User: The target is Protein canopy-1 from Danio rerio: KKDEALYCSACMAIADEINYSISQTDPKKMIHVGGFRLKPDGSLTDKKVPLARSETYLTELLEEVCKSMSDYALYENPDTKEKSYKRFAPRDNDGGNFPDFKNFKFDGPESSSALKFACESIVEELEDDIISLFASDSDHVAKTLCSEVSDHCKSSVFQHSEL

The starting design is a 68-residue minibinder: SAEELSRQITISENILELFQNRLARLRAALAAAGGDSPKIKRKIAVYELAIAEVREIIEMLKRQRAQQ

Co-folded model of the target and the binder:
Amino acid sequence: KKDEALYCSACMAIADEINYSISQTDPKKMIHVGGFRLKPDGSLTDKKVPLARSETYLTELLEEVCKSMSDYALYENPDTKEKSYKRFAPRDNDGGNFPDFKNFKFDGPESSSALKFACESIVEELEDDIISLFASDSDHVAKTLCSEVSDHCKSSVFQHSEL
Amino acid sequence: SAEELSRQITISENILELFQNRLARLRAALAAAGGDSPKIKRKIAVYELAIAEVREIIEMLKRQRAQQ
């Protein structure tokens, strides 16, 4: 029923887009969390966390992340013929790397609608896990989210990431 | 082969058109925002650079095809 390549791509794209959005925030910006209540000593409880690690920011980001799936297109690995969805749209942190356009398949405006649907399904399924992983600033969020907390990707997809 | 180069040129021209359309929408959004949106300006700069790079790729591919 589920297309494994489609859902794996969608899961990885979610993690990639959130990482990018966090990288665009001011790391010094903090936000208050929790209510104001007096401790037994008369002082106020007032907790601050970085904006990008706050539940409010991450929840709002998840409400919009799947709109970014229009920046992805079907890609066919020229050696293995395996298909996946990869980002083709440019970013300011690309470092001069340019996509291998010849192996992308652009099928018009509807080419990303399957990816967007998969994205929305994954966000609905994994929202709490996504928020928890990014709020704790975990390393390797894509691997944890997509092949450990869920089974959208096979673990073999990530075996070369630790080089 | 000349056929493969023509395919790559067509793909690259389609990407160029897509990026140009996105740039046009960004420029319209910047004008609607009164011309002073740092986020939109950064996106415009990103697309302007990407468009220049795709044009260079297309030119290179066309030269290679002409040498067939």
């Amino acid at each position: 029923k589920k297309d494994e390549a489609l859902y794996c791509s969608a899961c990885m794209a979610i993690a990639d887009e959130i990482n990018y959005s966090i990288s665009q925030t001011d790391p010094k910006k903090m936000i208050h969390v929790g209510g104001f209540r007096l401790k037994p000593d008369g002082s106020l409880t007032d907790k601050k966390v970085p904006l990008a690690r706050s539940e409010t920011y991450l929840t709002e980001l998840l409400e919009e992340v799947c709109k970014s799936m229009s920046d992805y297109a079907l890609y066919e690995n020229p050696d293995t013929k395996e298909k996946s969805y990869k980002r083709f749209a440019p970013r300011d942190n690309d470092g001069g790397n340019f996509p291998d356009f010849k192996n992308f398949k652009f099928d018009g405006p509807e080419s990303s609608s399957a990816l967007k649907f998969a994205c929305e399904s994954i966000v609905e399924e994994l929202e709490d896990d996504i928020i928890s992983l990014f709020a704790s600033d975990s390393d390797h969020v894509a691997k944890t989210l997509c092949s450990e907390v869920s089974d959208h990707c096979k673990s073999s997809v990530f075996q070369h990431s630790e080089l | 082969s000349a056929e493969e180069l023509s395919r790559q040129i067509t793909i690259s021209e389609n990407i160029l058109e897509l990026f140009q359309n996105r740039l046009a929408r960004l420029r319209a959004a910047l004008a609607a925002a009164g011309g002073d949106s740092p986020k939109i300006k950064r996106k415009i700069a990103v697309y302007e650079l990407a468009i220049a790079e795709v044009r260079e790729i297309i030119e290179m591919l066309k030269r290679q095809r002409a040498q067939q």

How does it sit on the target?

Expert: Two binder helices lie against a patch rich in phenylalanines, much of it in loops. On helix 1, Ile11, Ile15, Leu18 and Phe19 cover the target's Phe88, Phe101 and Phe106, while Arg22 forms a salt bridge with target Asp71. Helix 2 rests mainly on target Pro90 and Phe98. All structures and binding outcomes here are computed predictions, with no experimental measurement behind them.

User: What happens with Gln8→Lys and Tyr47→Phe in the binder?

Expert: The pair is predicted to be harmless, with no gain, so the starting design remains the current lead. Lys8 lies against target Lys102 as glutamine does, and Phe47 keeps the ring contact with target Pro90 without the hydroxyl. The pose shifts, moving binder Ile11 from target Phe101 and Lys102 to Phe104 and Phe106.

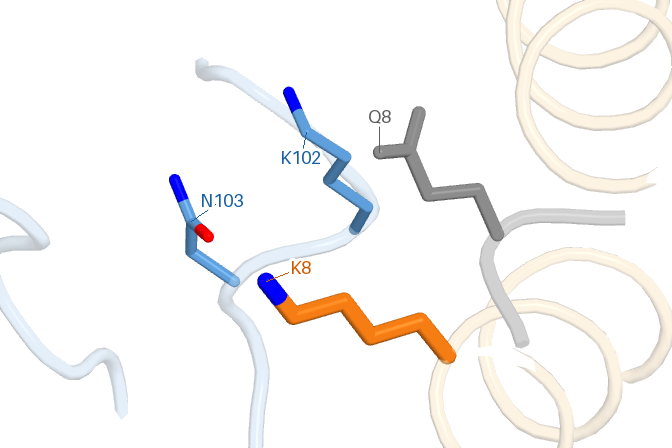
Gln8→Lys near target Lys102 and Asn103, with the old side chain gray, the new one orange and target residues blue. Each close-up shows one of several predicted models, with close polar atoms joined by dashes; some don't hold up in repeat predictions, and the text doesn't count them.

User: What about Leu18→Phe with Val46→Thr?

Expert: This variant is predicted to bind more tightly and becomes the current lead. On helix 1, Phe18 keeps leucine's contact with target Phe88 and also reaches Phe106. On helix 2, Thr46 meets target Pro90, Arg91 and Asp92, just as valine does. An added ring may suit the aromatic patch, and a hydroxyl may suit the charged loop, but neither mutation can be credited alone.

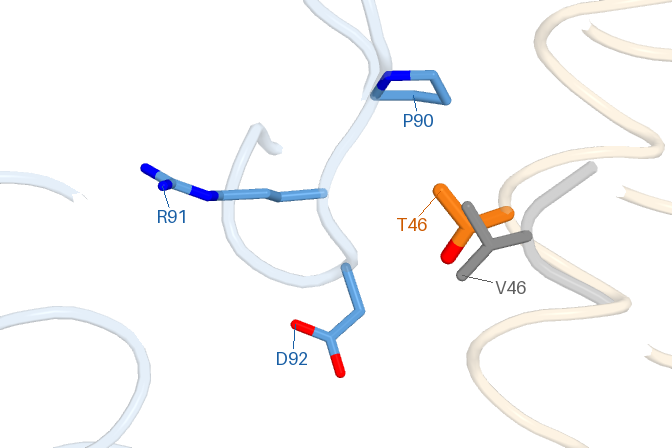
Val46→Thr with target Pro90, Arg91 and Asp92.

User: How does Phe18→Met fare?

Expert: The predicted effect is strongly negative, so Phe18 stays. Methionine still touches target Phe88 but trades Phe106 for Pro109 and Glu110. Binder Asn14 also leaves target Phe106, and binder Arg42 and Thr46 lose target Asp92. The cost may come from this wider rearrangement more than from the missing ring.

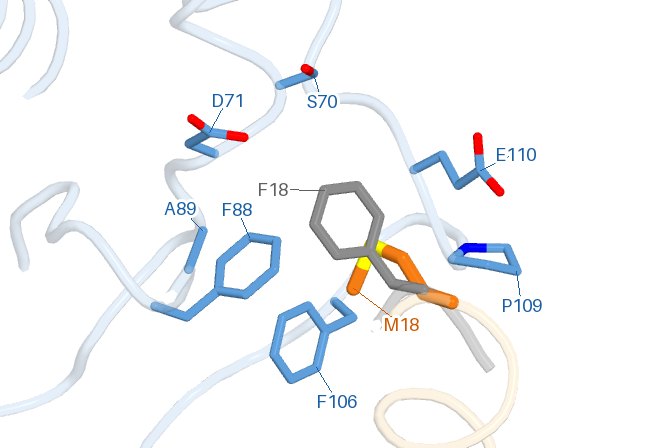
Phe18→Met with target Phe88, Phe106, Pro109 and Glu110.

User: And Glu53→Met, on helix 2?

Expert: It is predicted to impair binding and is dropped. Both side chains lie against target Phe98, which would seem a good partner for nonpolar methionine. Elsewhere, binder Thr46 loses target Asp92 while helix 1 gains contacts with target Ser70 and Phe98. These changes do not clearly explain the result.

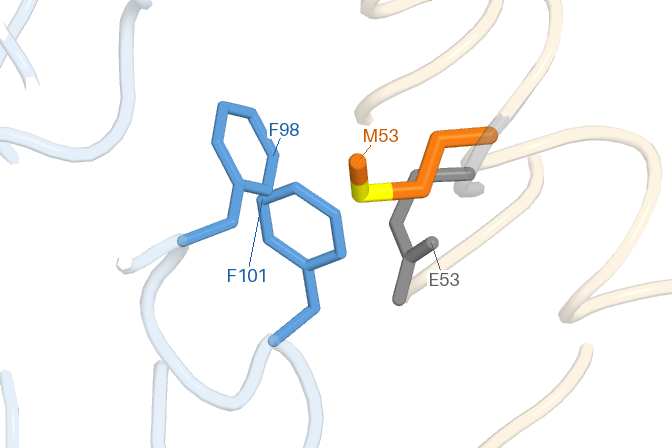
Glu53→Met beside target Phe98 and Phe101.

User: What does Glu53→Ala do?

Expert: Predicted binding is about the same, and the current lead keeps Glu53. Alanine still reaches target Phe98, suggesting that this contact needs neither glutamate's charge nor its length.

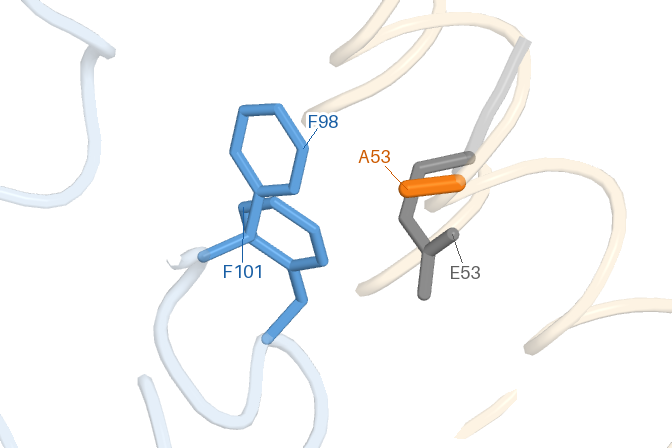
Glu53→Ala beside target Phe98 and Phe101.

User: What about Phe18→Asn?

Expert: The mutation is predicted to be harmless, though it is not carried forward. Asparagine keeps the contacts with target Phe88 and Phe106 and adds a hydrogen bond to the backbone of Pro109. Binder Asn14 also gains one to the backbone of target Asp107. These polar bonds may make up for the smaller nonpolar surface.

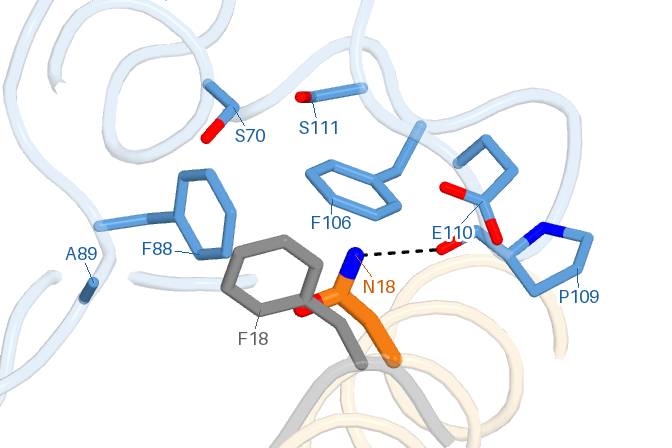
Phe18→Asn with target Phe88, Phe106 and Pro109.

User: How does Ile57→Thr compare?

Expert: It is predicted to be helpful, and this variant becomes the current lead. Isoleucine on helix 2 presses against target Phe101, whereas the smaller threonine only grazes it, and binder Ile15 gains a contact with target Phe104. Less bulk here may let helix 1 settle more closely on the aromatic patch.

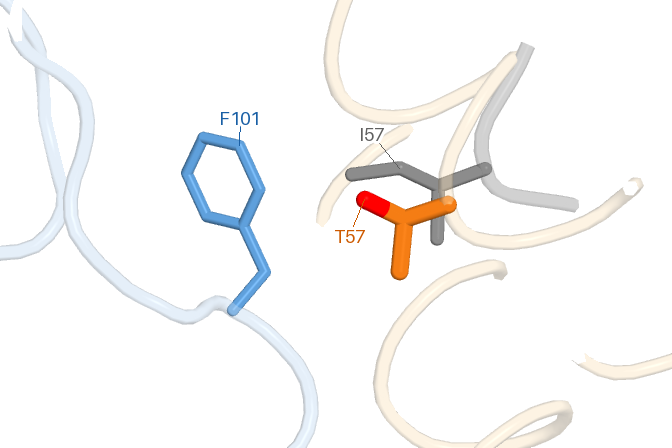
Ile57→Thr next to target Phe101.

User: And Ile11→Ser, on helix 1?

Expert: This variant is expected to be a stronger binder and takes over as the current lead. Isoleucine's nonpolar contact with target Phe104 gives way to hydrogen bonds from serine to the backbone of Phe104 and Phe106. Binder Gln8 also bonds to the backbone of target Lys102, which binder Thr57 now touches. Loops often leave backbone groups unpaired, and a small hydroxyl side chain plausibly takes advantage of that.

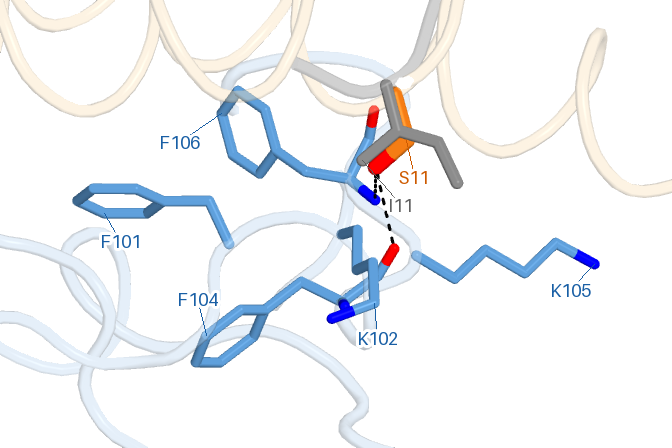
Ile11→Ser with target Lys102, Phe104 and Phe106.

User: What happens next door, with Ser12→Ile?

Expert: The predicted effect is neutral, so Ser12 stays. Isoleucine rests on target Phe101 and Lys102, which serine hardly reaches, but binder Gln8 and Thr57 no longer pack against that lysine. The gains and losses may cancel.

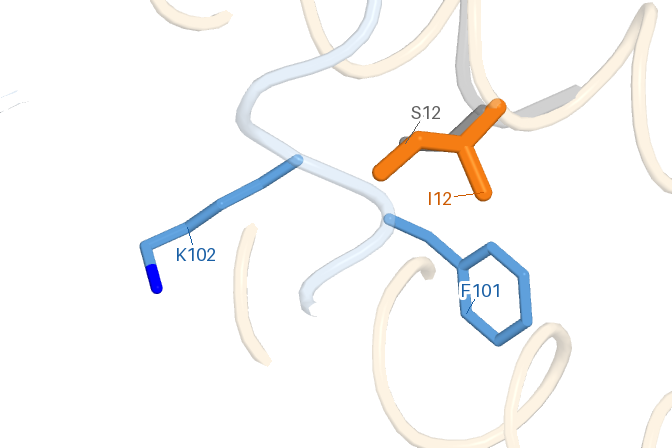
Ser12→Ile beside target Phe101 and Lys102.

User: What about Arg42→Glu together with Ala50→Ile?

Expert: The variant is predicted to bind more weakly and is set aside. Both positions are on helix 2. Arg42 only brushes target Asp92, and Glu42 only brushes Asn93. Ile50 adds target Phe101 to alanine's contacts with Pro90 and Phe98, while binder Thr46 loses target Asp92 and binder Thr57 loses target Lys102. Extra bulk could displace the helix, or the new negative charge could be unwelcome near the aspartate; the two cannot be separated here.

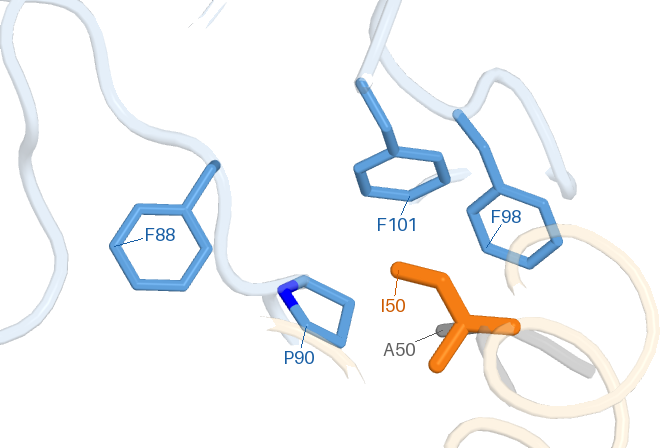
Ala50→Ile among target Phe88, Pro90, Phe98 and Phe101.

User: What does Phe18→Met do now that the binder has Ser11 and Thr57?

Expert: This time it is predicted to be harmless, though the current lead retains Phe18. Methionine holds both target Phe88 and Phe106, as the ring does, without the earlier rearrangement. Perhaps Ser11's hydrogen bonds now steady the target loop. A mutation's effect can depend heavily on the rest of the binder.

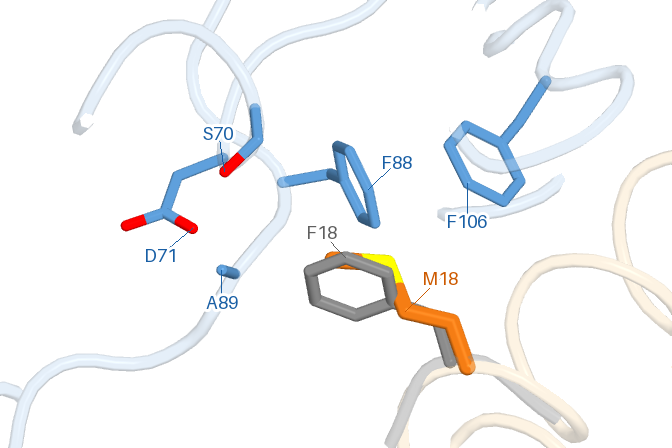
Phe18→Met with target Phe88, Ala89 and Phe106.

User: And Ser12→Phe with Leu49→Asn?

Expert: Together they are predicted to be very harmful, and neither is kept. Phe12 makes fuller contact than serine with target Phe101 and Lys102, but binder Gln8 loses its hold on that lysine, and binder Ile15 loses target Phe101. On helix 2, Asn49 still meets target Phe98, offering a polar amide in place of leucine's hydrocarbon. Crowding at 12, a poorer match at 49, or both could be responsible.

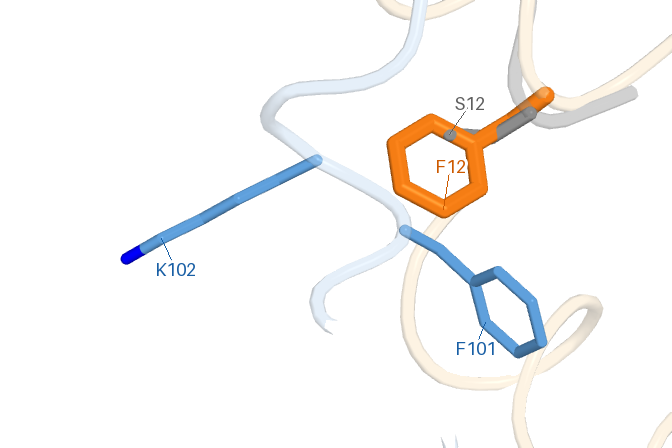
Ser12→Phe beside target Phe101 and Lys102.

User: How do Gln8→Tyr and Phe18→Ile fare?

Expert: This variant is expected to be a much weaker binder, so the current lead stands. Tyr8 lies against target Lys105, giving up glutamine's packing and backbone hydrogen bond at Lys102. Ile18 retains target Phe88 and Phe106, but binder Asn14 loses its bond to the latter's backbone. The lost hydrogen bonds may matter, though the blame cannot be assigned to one mutation.

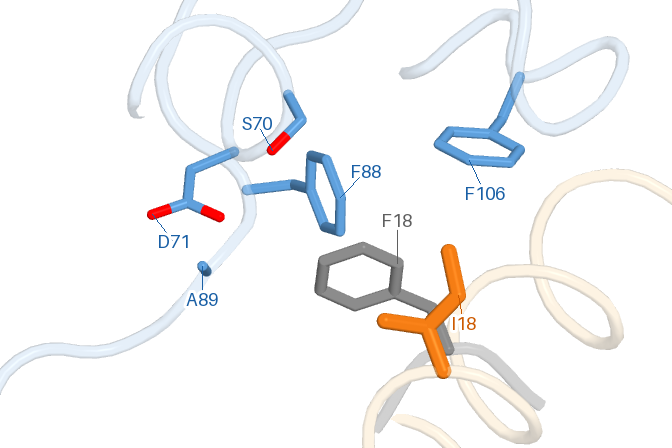
Phe18→Ile with target Phe88, Ala89 and Phe106.

User: What about Ser11→Trp?

Expert: Little change in binding is predicted, and Ser11 stays. Tryptophan gives up serine's backbone bonds, but lies against target Lys105 and Phe106 and forms a hydrogen bond with Asp107. There is evidently room for a large residue. What serine and tryptophan share, and isoleucine lacks, is the ability to hydrogen-bond to this loop, which may matter more than size.

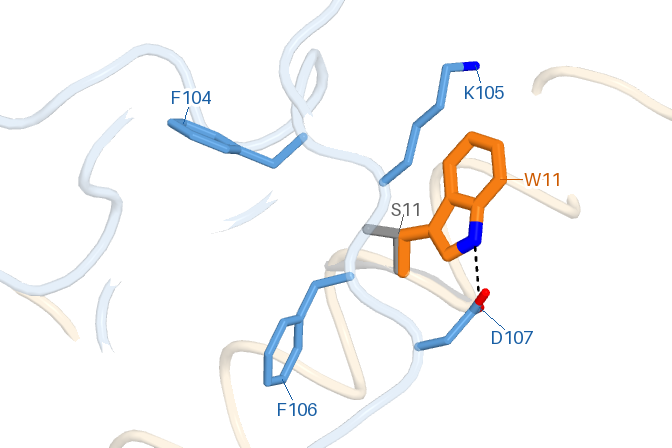
Ser11→Trp with target Phe104, Lys105, Phe106 and Asp107.

User: And Ser12→Glu?

Expert: It is predicted to impair binding severely and is discarded. Serine sits just at the edge of target Phe101 and Lys102, but with glutamate the binder cannot be placed reliably, so there are no new contacts to interpret. A cost for burying charge beside the aromatic ring is only a guess.

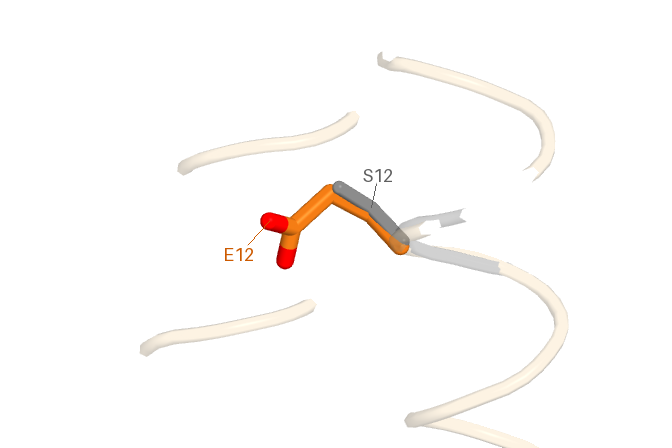
Ser12→Glu, with the old binder laid onto the new pose and no target residue close enough to draw.

User: What does Asn14→Met do?

Expert: Its predicted effect is neutral, leaving the current lead unchanged. On helix 1, methionine keeps contact with target Phe106 and reaches Asp107, but cannot make asparagine's backbone hydrogen bond. Binder Gln8 also lets go of target Lys102. The added packing may compensate, and neither bond appears indispensable.

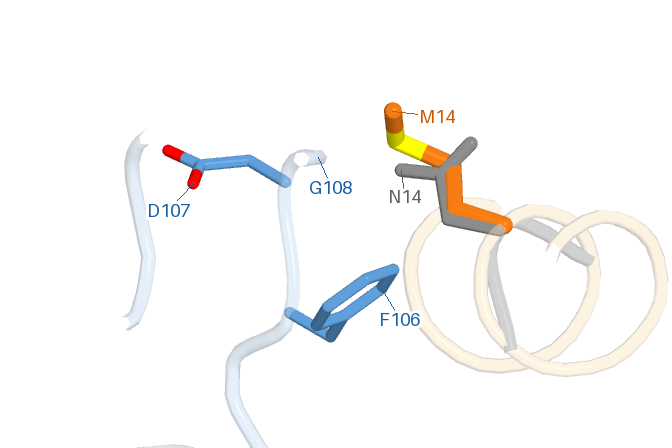
Asn14→Met with target Phe106, Asp107 and Gly108.

User: How about Tyr47→Val with Ala50→Ile?

Expert: This variant is predicted to bind far more weakly and is not kept. Valine has no consistent target contact where tyrosine rests on target Pro90. Ile50 again adds target Phe101, and binder Thr46 loses target Pro90 and Asp92. Helix 2 seems to lose its seating on this loop. Both variants containing Ile50 fare worse, which casts suspicion on bulk there, but neither isolates it.

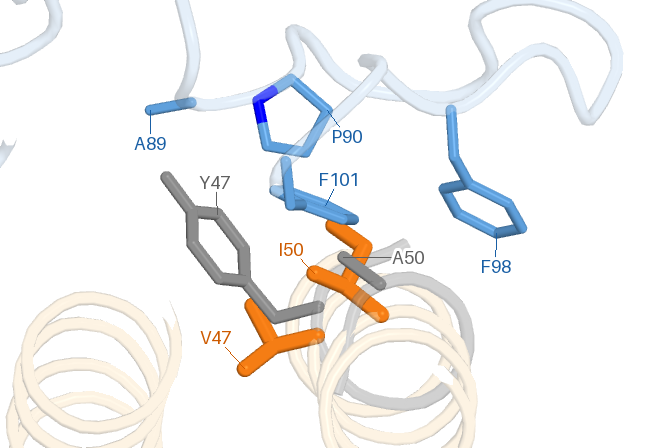
Ala50→Ile and Tyr47→Val with target Ala89, Pro90, Phe98 and Phe101.

User: And Leu61→Gln?

Expert: It is predicted to be harmless but no improvement, so Leu61 stays. Leucine, late in helix 2, lies against target Lys102, which glutamine only skims. Binder Gln8 loses that lysine too, while binder Lys39 gains a hydrogen bond to the backbone of target Gln24. The leucine contact seems dispensable.

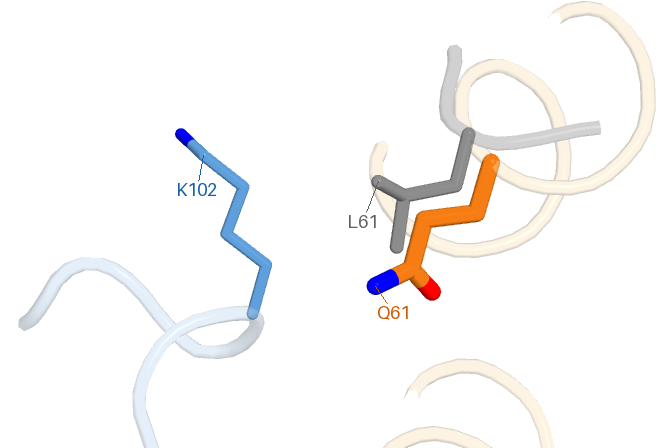
Leu61→Gln next to target Lys102.

User: Which design is best overall?

Expert: The best carries Ile11→Ser, Leu18→Phe, Val46→Thr and Ile57→Thr. It is predicted to bind far more tightly than the starting design, and its interface is modelled with confidence.

Its sequence is: SAEELSRQITSSENILEFFQNRLARLRAALAAAGGDSPKIKRKIATYELAIAEVRETIEMLKRQRAQQ

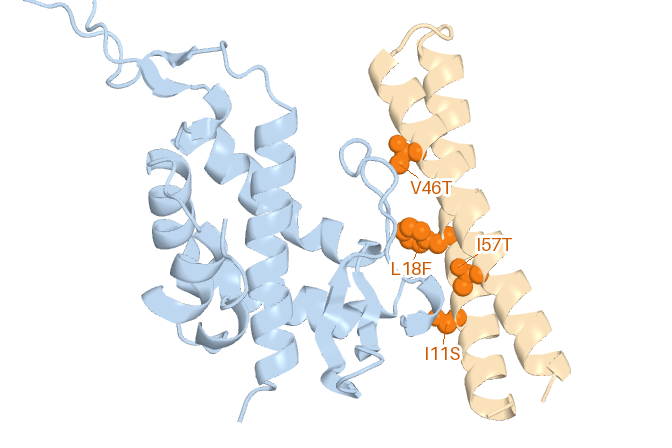
The final complex, with the target pale blue, the binder pale orange and side chains that differ from the start as orange spheres.

User: What does this target want from a binder?

Expert: The predictions favor a nonpolar core bordered by hydrogen bonds. Binder Ile15, Phe18 and Phe19 cover target Phe88, Phe101, Phe104 and Phe106, with binder Arg22 pairing with target Asp71. Binder Gln8, Ser11 and Asn14 bond to the target backbone at Lys102, Phe104 and Phe106. A hydrogen-bonding side chain at 11 has the clearest support, while 14 also accepts methionine. Position 18 tolerates asparagine or methionine in variants where it still reaches both target Phe88 and Phe106.

On helix 2, they favor keeping Thr46, an aromatic ring at 47, Leu49 and a small Ala50 over target Pro90 and Phe98, though those preferences rest on paired mutations. Threonine is preferred to isoleucine at 57, and glutamate or alanine serves at 53. They argue against glutamate at 12 and methionine at 53, and make methionine at 18 a risk. The pairs to avoid are Phe12 with Asn49, Tyr8 with Ile18, and Ile50 with either Glu42 or Val47. Simply adding nonpolar bulk does not reliably improve predicted binding, even on so aromatic a surface.